# Editing a nanobody against a Chloroflexota nucleotidyltransferase family protein

The target is a nucleotidyltransferase family protein from Chloroflexota, possibly just one domain of it. The site is a helical face with neighboring strands and loops, and the binder is a 115-residue nanobody. Nobody has measured binding here: every structure and effect comes from a predictive model.

Target: MAYNDIRAAQIEWSAESILDFLRQNRDTLRNMGVKKIGLFGSYVRGEQHSNSDIDLLFSMENMTFVRWMDVWNFLEDHFGSPVDLVPEQDLRIELRPLVLPEVRYVEGL

Starting nanobody: QVQLQESGGGLVQPGGSLRLSCAASGSVSSISFMGWYRQPPGKQREWVATIFKGGFTMYADSVKGRFAISRDNAKNTVYLQMNDLKPEDTAVYYCNAFLHRSESWGQGTQVTVSS

This is the structural model for those sequences.
Amino acid sequence: MAYNDIRAAQIEWSAESILDFLRQNRDTLRNMGVKKIGLFGSYVRGEQHSNSDIDLLFSMENMTFVRWMDVWNFLEDHFGSPVDLVPEQDLRIELRPLVLPEVRYVEGL
Amino acid sequence: QVQLQESGGGLVQPGGSLRLSCAASGSVSSISFMGWYRQPPGKQREWVATIFKGGFTMYADSVKGRFAISRDNAKNTVYLQMNDLKPEDTAVYYCNAFLHRSESWGQGTQVTVSS
């Protein structure tokens, strides 16, 4: 079956389907250097709109612009929606009390 | 669908400073991140700096400590403050914006560092 051919723009994402996708791709993410990744923002709260970004909080070893871009491109290609890929170290201090309690991380990375 | 307009290039002596500006118009809400690239004479275009939606920044090693990228969201404008300029900084500087699955580029602005 050619499920790889499912166009990302045809998928209506939810918190659970985003997390399931990330879980299914743990090996790929790990091979790109990702150490932690989790969902936050409107999707995790069930408040997303049709043009909401998928907000992901992540960490990776030896981060560079090229390596960040590799992860970002992978995610944008598969979700078919704009992705806001935020390194944990760069989460703004004023947002931490709002984001850290709600973030849902994928286990086993 | 996003248009970028650079300005601020020119001729400057070594050790001098310039500030480049990149004004974005059109579907600016669709921009994921913006940055600067440069193309030195006879060389390939190279990445210089990027500013992301959350405000964090990354720099090429060759410009760290000398260049600073910043953003004014009210004006939809990204700046590149270039200090302690050196002859090897001579290039055409391009503004770039990444959108979901696409890019937009400015026309470029010439920076010449010459004694």
């Amino acid at each position: 079956m050619a499920y790889n051919d499912i166009r990302a723009a045809q998928i209506e994402w939810s918190a659970e389907s985003i997390l399931d996708f990330l879980r299914q791709n743990r090996d790929t993410l790990r091979n790109m250097g990702v150490k932690k990744i989790g969902l936050f923002g409107s999707y995790v709260r069930g408040e997303q709109h049709s043009n909401s970004d998928i907000d992901l909080l992540f960490s990776m070893e030896n981060m560079t612009f090229v390596r960040w871009m590799d992860v970002w491109n992978f995610l944008e290609d598969h979700f078919g929606s704009p992705v806001d890929l935020v390194p944990e170290q760069d989460l703004r201090i004023e947002l931490r009390p709002l984001v850290l309690p709600e973030v849902r991380y994928v286990e086993g990375l | 669908q996003v248009q970028l307009q650079e300005s601020g290039g020119g001729l400057v002596q070594p050790g001098g400073s310039l500030r480049l500006s990149c004004a974005a118009s059109g579907s600016v809400s669709s921009i994921s991140f913006m940055g600067w690239y440069r193309q030195p004479p006879g060389k390939q275009r190279e990445w210089v700096a990027t500013i992301f939606k959350g405000g964090f920044t990354m720099y090429a090693d060759s410009v760290k400590g000398r260049f600073a990228i910043s953003r004014d969201n009210a004006k939809n404008t990204v700046y590149l403050q270039m200090n302690d300029l050196k002859p090897e900084d001579t290039a055409v500087y391009y503004c770039n914006a990444f959108l979901h699955r696409s890019e937009s580029w400015g026309q470029g602005t010439q920076v010449t560092v010459s004694s």

Numbering is sequential along each chain, not by an antibody scheme. Each round edits the nanobody and is compared with the template, meaning the best design so far.

## The helical face and its edges

Round 1 makes F56W and H100F, and predicted binding improves. In CDR2, Trp56 keeps the target's Pro87 and Asp90 and reaches its Trp68, which binder Met58 lets go. In CDR3, Phe100 gives up histidine's hydrogen bonds but still lies against the target's Glu76, Gly80, Ser81 and Pro82. Extra nonpolar burial may explain the gain, though neither edit is tested alone. Both enter the template.

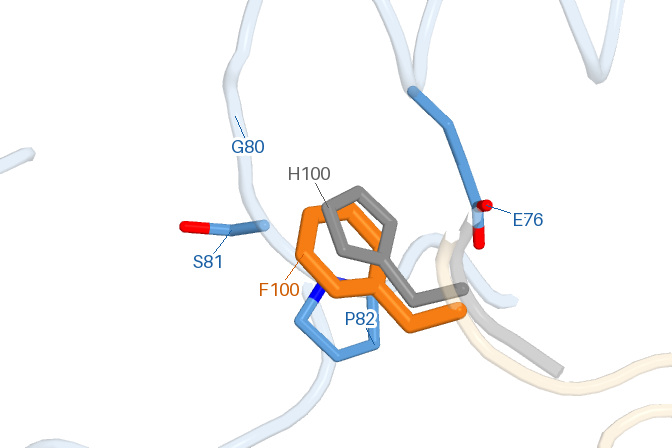
H100F beside target Glu76, Gly80, Ser81 and Pro82, with the old side chain gray, the new one orange and target residues blue. Only one of the repeated predictions is pictured each time, with dashes for its possible hydrogen bonds; the discussion ignores those that don't recur across predictions.

Round 2 tries F33D and F100K, which the calculations indicate strongly disfavor complex formation. The model cannot place this variant reliably. Phe33, in CDR1, normally covers the target's Phe65, Trp68, Met69 and Trp72, where burying a carboxylate would presumably be costly.

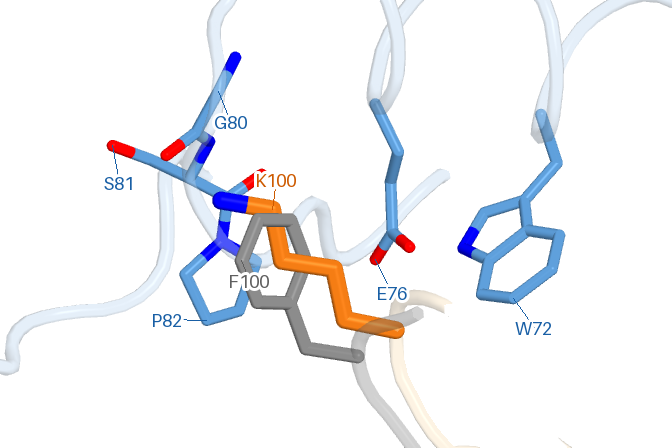
F100K, laid onto the template's pose, near target Trp72, Glu76 and Pro82.

Round 3 modifies the binder through S32D and F98N, and its predicted affinity falls. Ser32 only grazes the target, whereas Asp32 meets the target's Trp72 but sits near its acidic Asp53 and Glu76. In CDR3, Asn98 keeps little of phenylalanine's contact with target Met69 and Trp72. Repulsion and lost packing could both contribute.

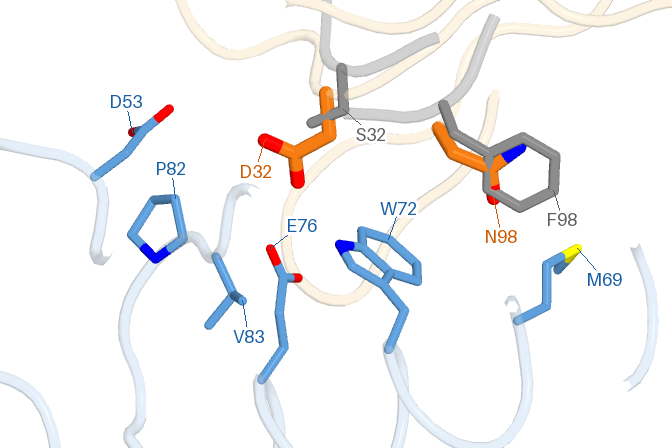
S32D and F98N with target Asp53, Met69, Trp72 and Glu76.

Round 4 pairs S32T with F33W, and the computed verdict is strongly destabilizing for binding. Thr32 gains the target's Trp72, but Trp33 loses its Trp68, and binder Phe100 slips off target Glu76. The larger ring may fit this patch poorly.

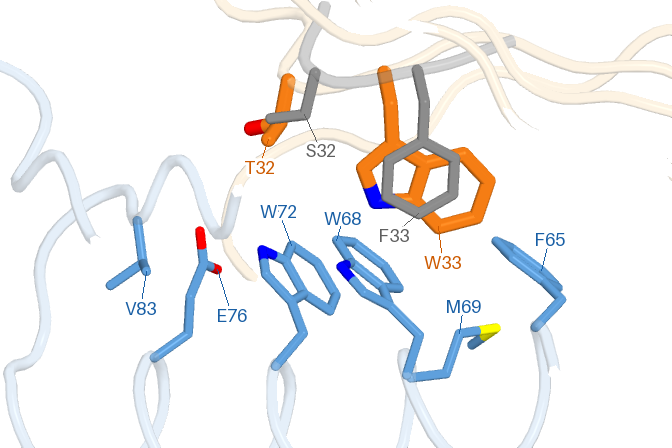
F33W and S32T against target Phe65, Trp68, Met69 and Trp72.

For F100Y, in round 5, predicted binding is lower. Tyrosine keeps the target's Glu76, Gly80 and Ser81 but loses Pro82. The only addition is a hydroxyl, which seems to spoil how the ring sits on this loop.

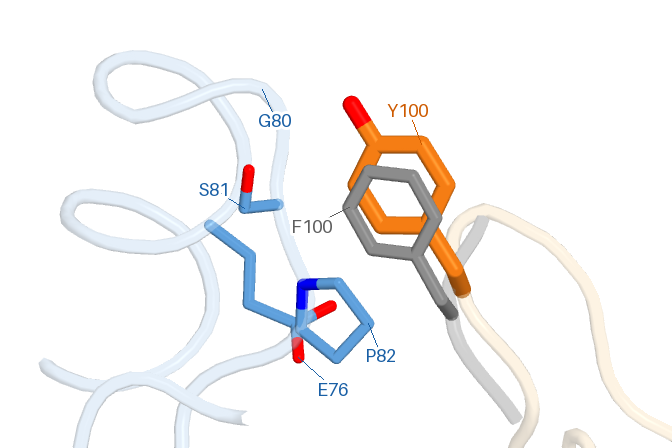
F100Y beside target Glu76, Gly80, Ser81 and Pro82.

## CDR1 and CDR2 around the target's Phe65

With M58I in round 6, modelled binding worsens. Both side chains touch the target's Thr64 and Phe65, so the contacts don't explain it. Flexible methionine may settle in more easily than branched isoleucine.

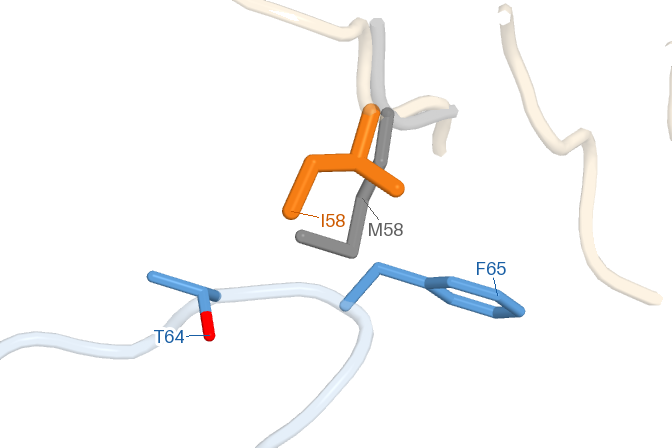
M58I next to target Thr64 and Phe65.

Round 7 brings T50V and W56L, which come out roughly neutral toward complex formation in the calculations. Val50 meets the target's Phe65 as threonine does, though binder Phe52 loses that contact. Leu56 trades target Trp68 for Gln89, and the backbone of binder residues 54 to 56 now hydrogen-bonds to target Asp90. Gains and losses may cancel, and the template stays.

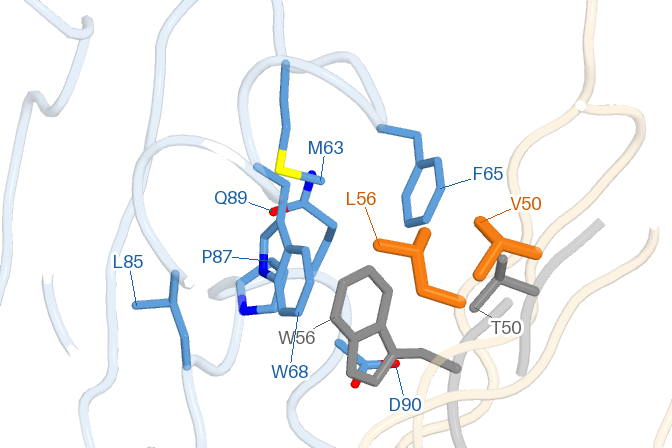
W56L and T50V with target Phe65, Trp68, Pro87, Gln89 and Asp90.

Through S32F and T50L in round 8, expected affinity falls sharply. No dependable complex emerges to inspect. Both edits enlarge small residues, one beside the target's Trp72 and one against its Phe65, so crowding is a reasonable guess.

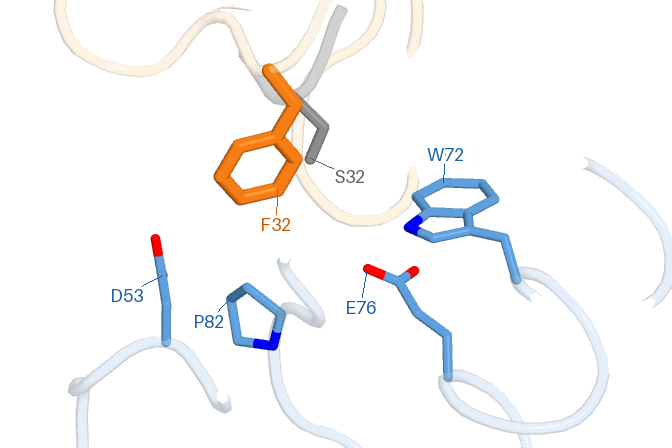
S32F near target Asp53, Trp72, Glu76 and Pro82.

Round 9 combines F33L and F52Y, and the predicted verdict is heavily destabilizing. Leu33 holds only Trp68 of the target's hydrophobic patch. Tyr52 leaves target Phe65 and Trp68 and just brushes Asp84 and Leu85. Much of the aromatic packing is gone, which probably accounts for the drop.

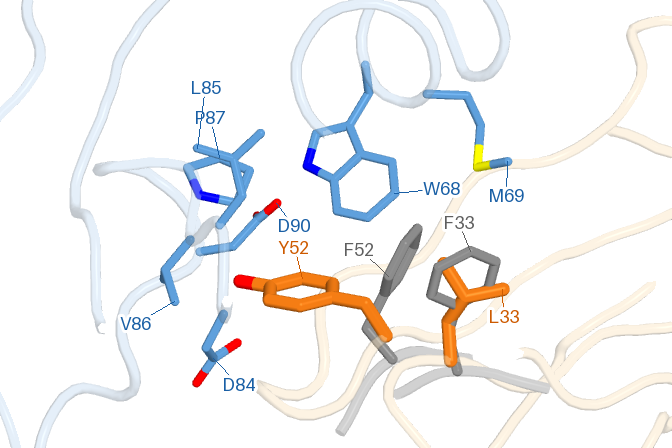
F33L and F52Y with target Trp68, Met69, Asp84 and Leu85.

For round 10's F33W and F100H, computed binding is far lower. This time Trp33 keeps all of phenylalanine's partners, but binder Phe98 loses target Met69. His100 hydrogen-bonds to target Glu76 while leaving Gly80, Ser81 and Pro82, and small gains elsewhere don't compensate. Both variants with Trp33 disturb CDR3 contacts, suggesting that its bulk displaces neighbors.

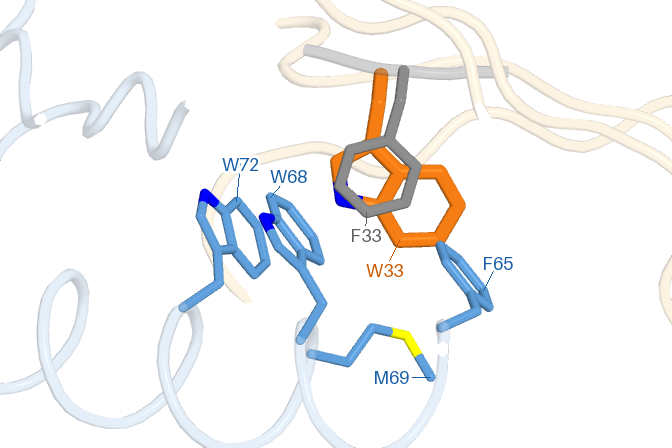
F33W against target Phe65, Trp68, Met69 and Trp72.

Predicted binding with T50S and W56K, in round 11, worsens greatly. The model finds no convincing arrangement. Serine removes a methyl beside the target's Phe65, and lysine brings charge to a spot by its Trp68 and Pro87 that tolerates tryptophan or leucine. Either could hurt.

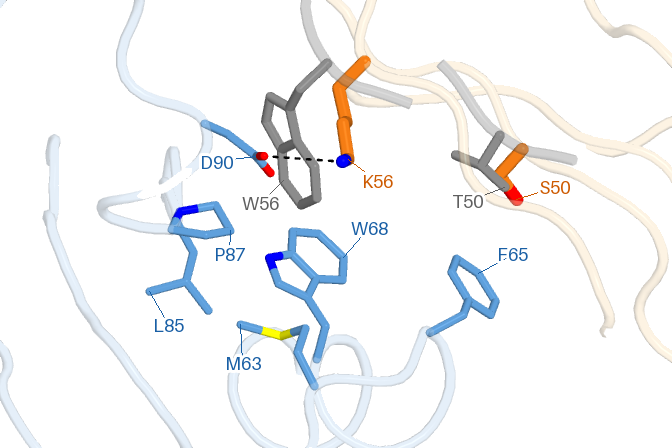
W56K and T50S with target Phe65, Trp68, Pro87 and Asp90.

## CDR3 along the target's helix

Round 12 tests F100E, which the calculations say disfavors complex formation. Glu100 has no lasting target contact, perhaps because it is repelled by the target's Glu76. Binder Arg101 gains a salt bridge to target Asp77 and Trp56 reaches target Val86, but these apparently cannot replace the ring.

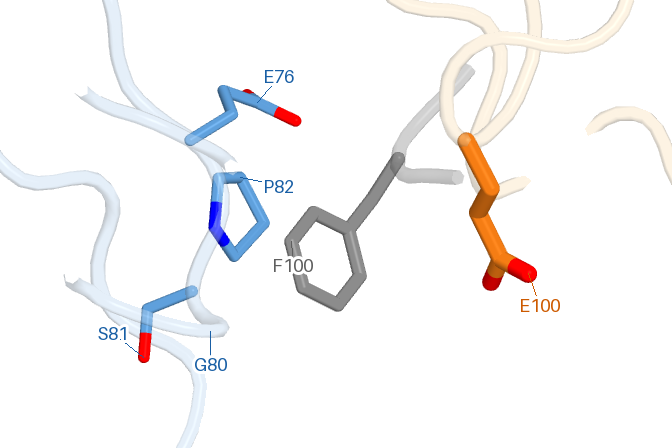
F100E near target Glu76, Gly80, Ser81 and Pro82.

Round 13 introduces S30G and F98Q, and predicted affinity holds about steady. Position 30, in CDR1, stays clear of the target either way. Gln98 loses target Met69 but keeps Trp72, so an aromatic ring seems optional here. Neither edit is kept.

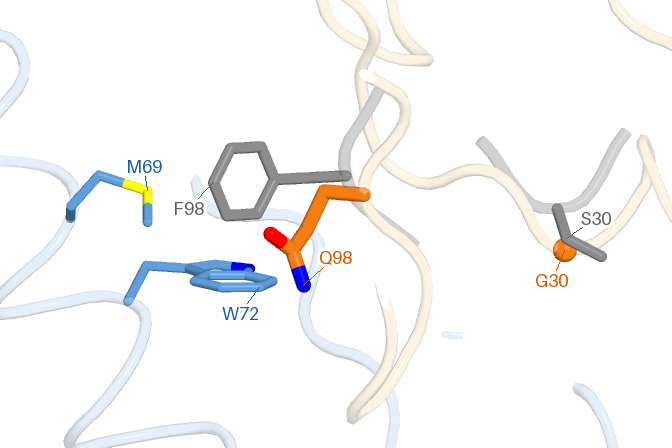
F98Q and S30G with target Met69 and Trp72.

Round 14 makes M34V and F98R, and the modelled verdict is stabilizing. Arg98 gives up target Met69, lies against Trp72 and hydrogen-bonds to Asn73, while binder Trp56 picks up target Val86. Arginine's long chain and flat cationic tip generally suit a tryptophan face. Position 34 makes no steady contact before or after, but it could shape CDR1, so the credit cannot be divided. Both join the template.

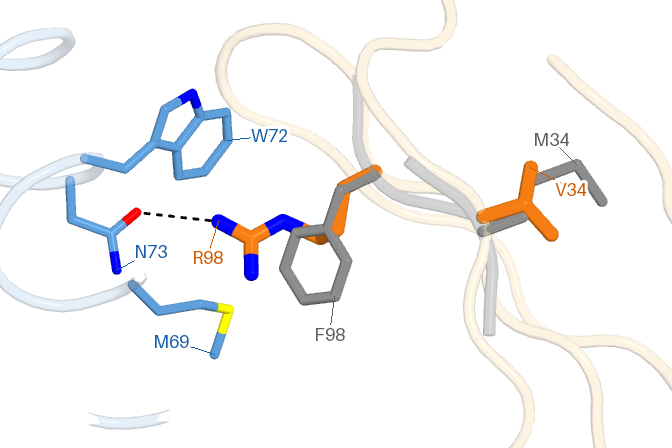
F98R and M34V with target Met69, Trp72 and Asn73.

For K53G with R98H, in round 15, expected binding is lower. Gly53 forfeits the CDR2 lysine's salt bridge to the target's Asp53. His98 loses the bond to target Asn73 and hardly reaches Trp72, and binder Trp56 shifts from target Val86 to Met63. Any of these could matter.

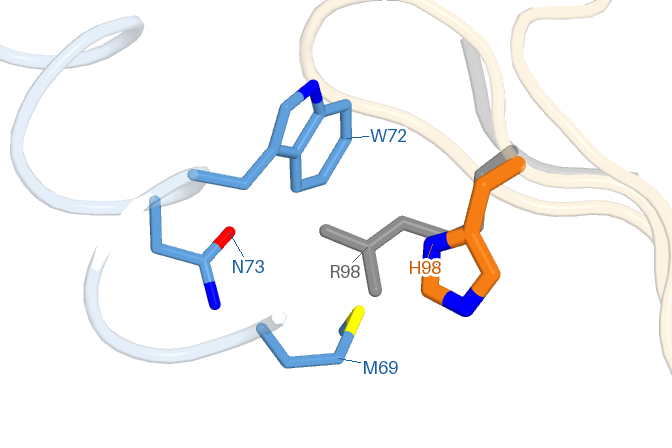
R98H beside target Met69, Trp72 and Asn73.

## The CDR2 tip and the CDR3 rim

With G54L in round 16, predicted binding improves. Gly54 only skims the target's Arg92, while leucine reaches its Phe40. This lone edit probably helps by covering hydrophobic surface that glycine leaves open, and it goes into the template.

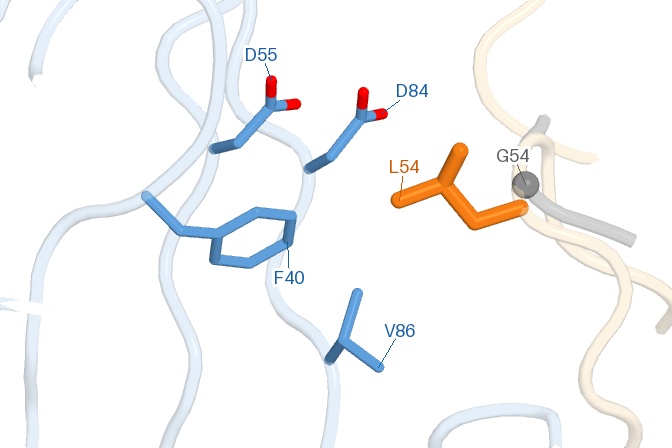
G54L with target Phe40, Asp55, Asp84 and Val86.

Round 17 applies F52K and F100S, which the calculations indicate heavily disfavor the complex. The binder's placement becomes too uncertain to read. Rings are removed from both the target's Phe65 and Trp68 patch and its Pro82 loop, so lost packing is the likely cause.

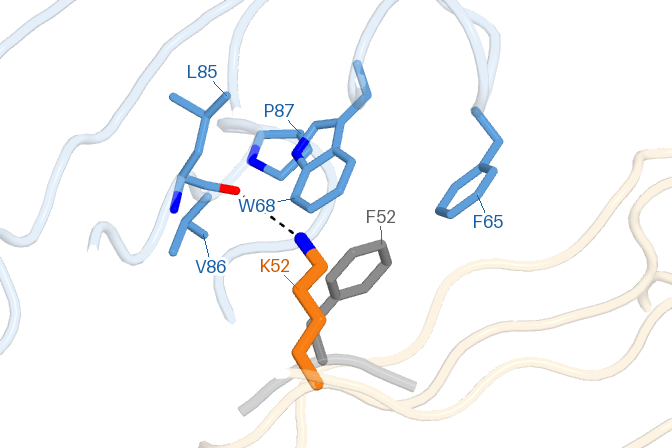
F52K near target Phe65, Trp68, Leu85 and Pro87.

Through F52Y and R101N in round 18, modelled affinity falls steeply. Tyr52 keeps the target's Trp68 but again loses Phe65, and binder Leu54 comes off target Phe40. Asn101 drops arginine's faint contacts with target Glu76, Asp77 and Gly80. The hydroxyl is a suspect, although Tyr52 never appears alone.

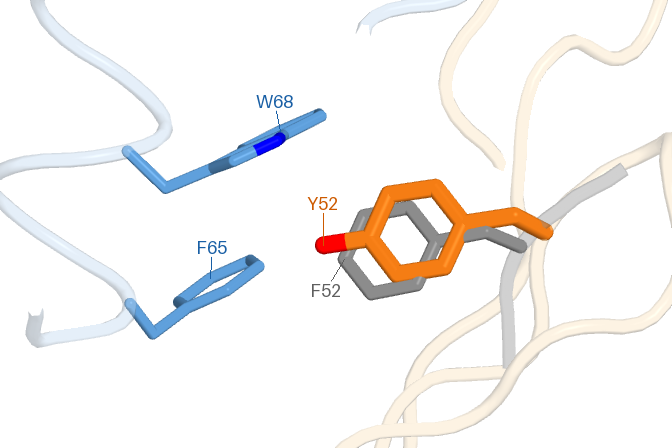
F52Y against target Phe65 and Trp68.

Round 19 pairs S30G with F100H, and the predicted verdict is about neutral. Gly30 stays off the target. His100 loses target Pro82 but hydrogen-bonds to Glu76 and the Gly80 backbone, and binder Leu54 gains target Asp84. Polar bonds seem able to offset the lost packing, which makes Trp33 the likelier problem in round 10. The template is unchanged.

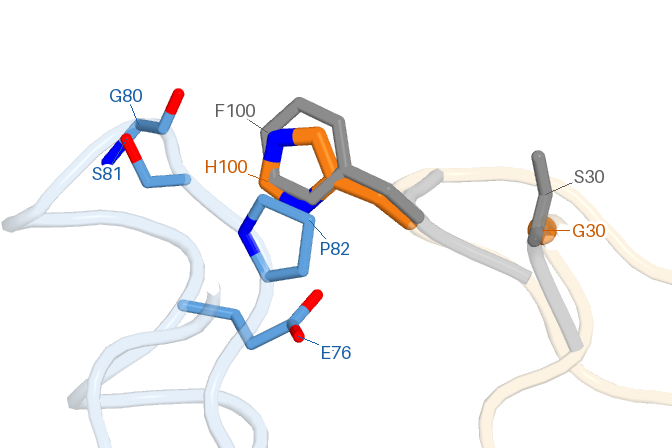
F100H and S30G with target Glu76, Gly80, Ser81 and Pro82.

## The whole interface

The best design is the round 16 template, carrying M34V, G54L, F56W, F98R and H100F. It is predicted to bind far better than the starting nanobody, with a confidently modelled interface.

Final nanobody: QVQLQESGGGLVQPGGSLRLSCAASGSVSSISFVGWYRQPPGKQREWVATIFKLGWTMYADSVKGRFAISRDNAKNTVYLQMNDLKPEDTAVYYCNARLFRSESWGQGTQVTVSS

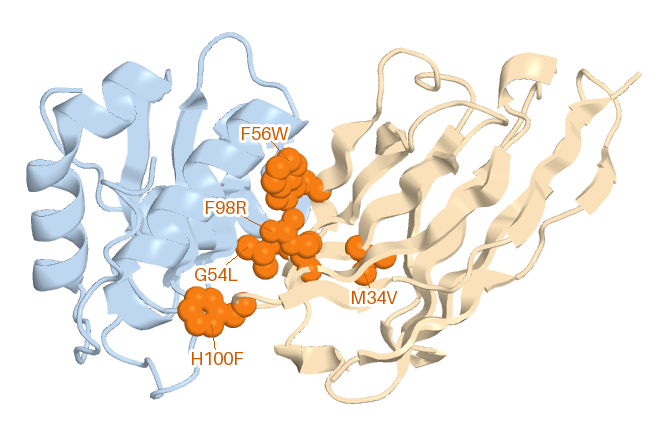
The final complex, with the target pale blue, the binder pale orange and side chains that differ from the start as orange spheres.

The predictions favor a close hydrophobic fit over the target's Phe65, Trp68, Met69 and Trp72. On the binder, that means phenylalanine at 33 and 52, supported by framework Trp47, a modest threonine or valine at 50, and methionine at 58. Toward the edge, they favor Leu54 on target Phe40, a large nonpolar residue at 56 on target Pro87, and keeping Lys53 opposite target Asp53.

In CDR3, position 98 appears to need a side chain that reaches target Trp72, with arginine in the best design. Its bond to target Asn73 is absent from the final model, so the packing looks more dependable. Position 100 suits phenylalanine or histidine, while tyrosine and glutamate fare worse.

The models argue against acidic residues near the target's Glu76, and against isoleucine at binder position 58. They also warn against resizing or adding polarity at 33 and 52, and against bulk at 32 and 50, though those last lessons rest on paired edits.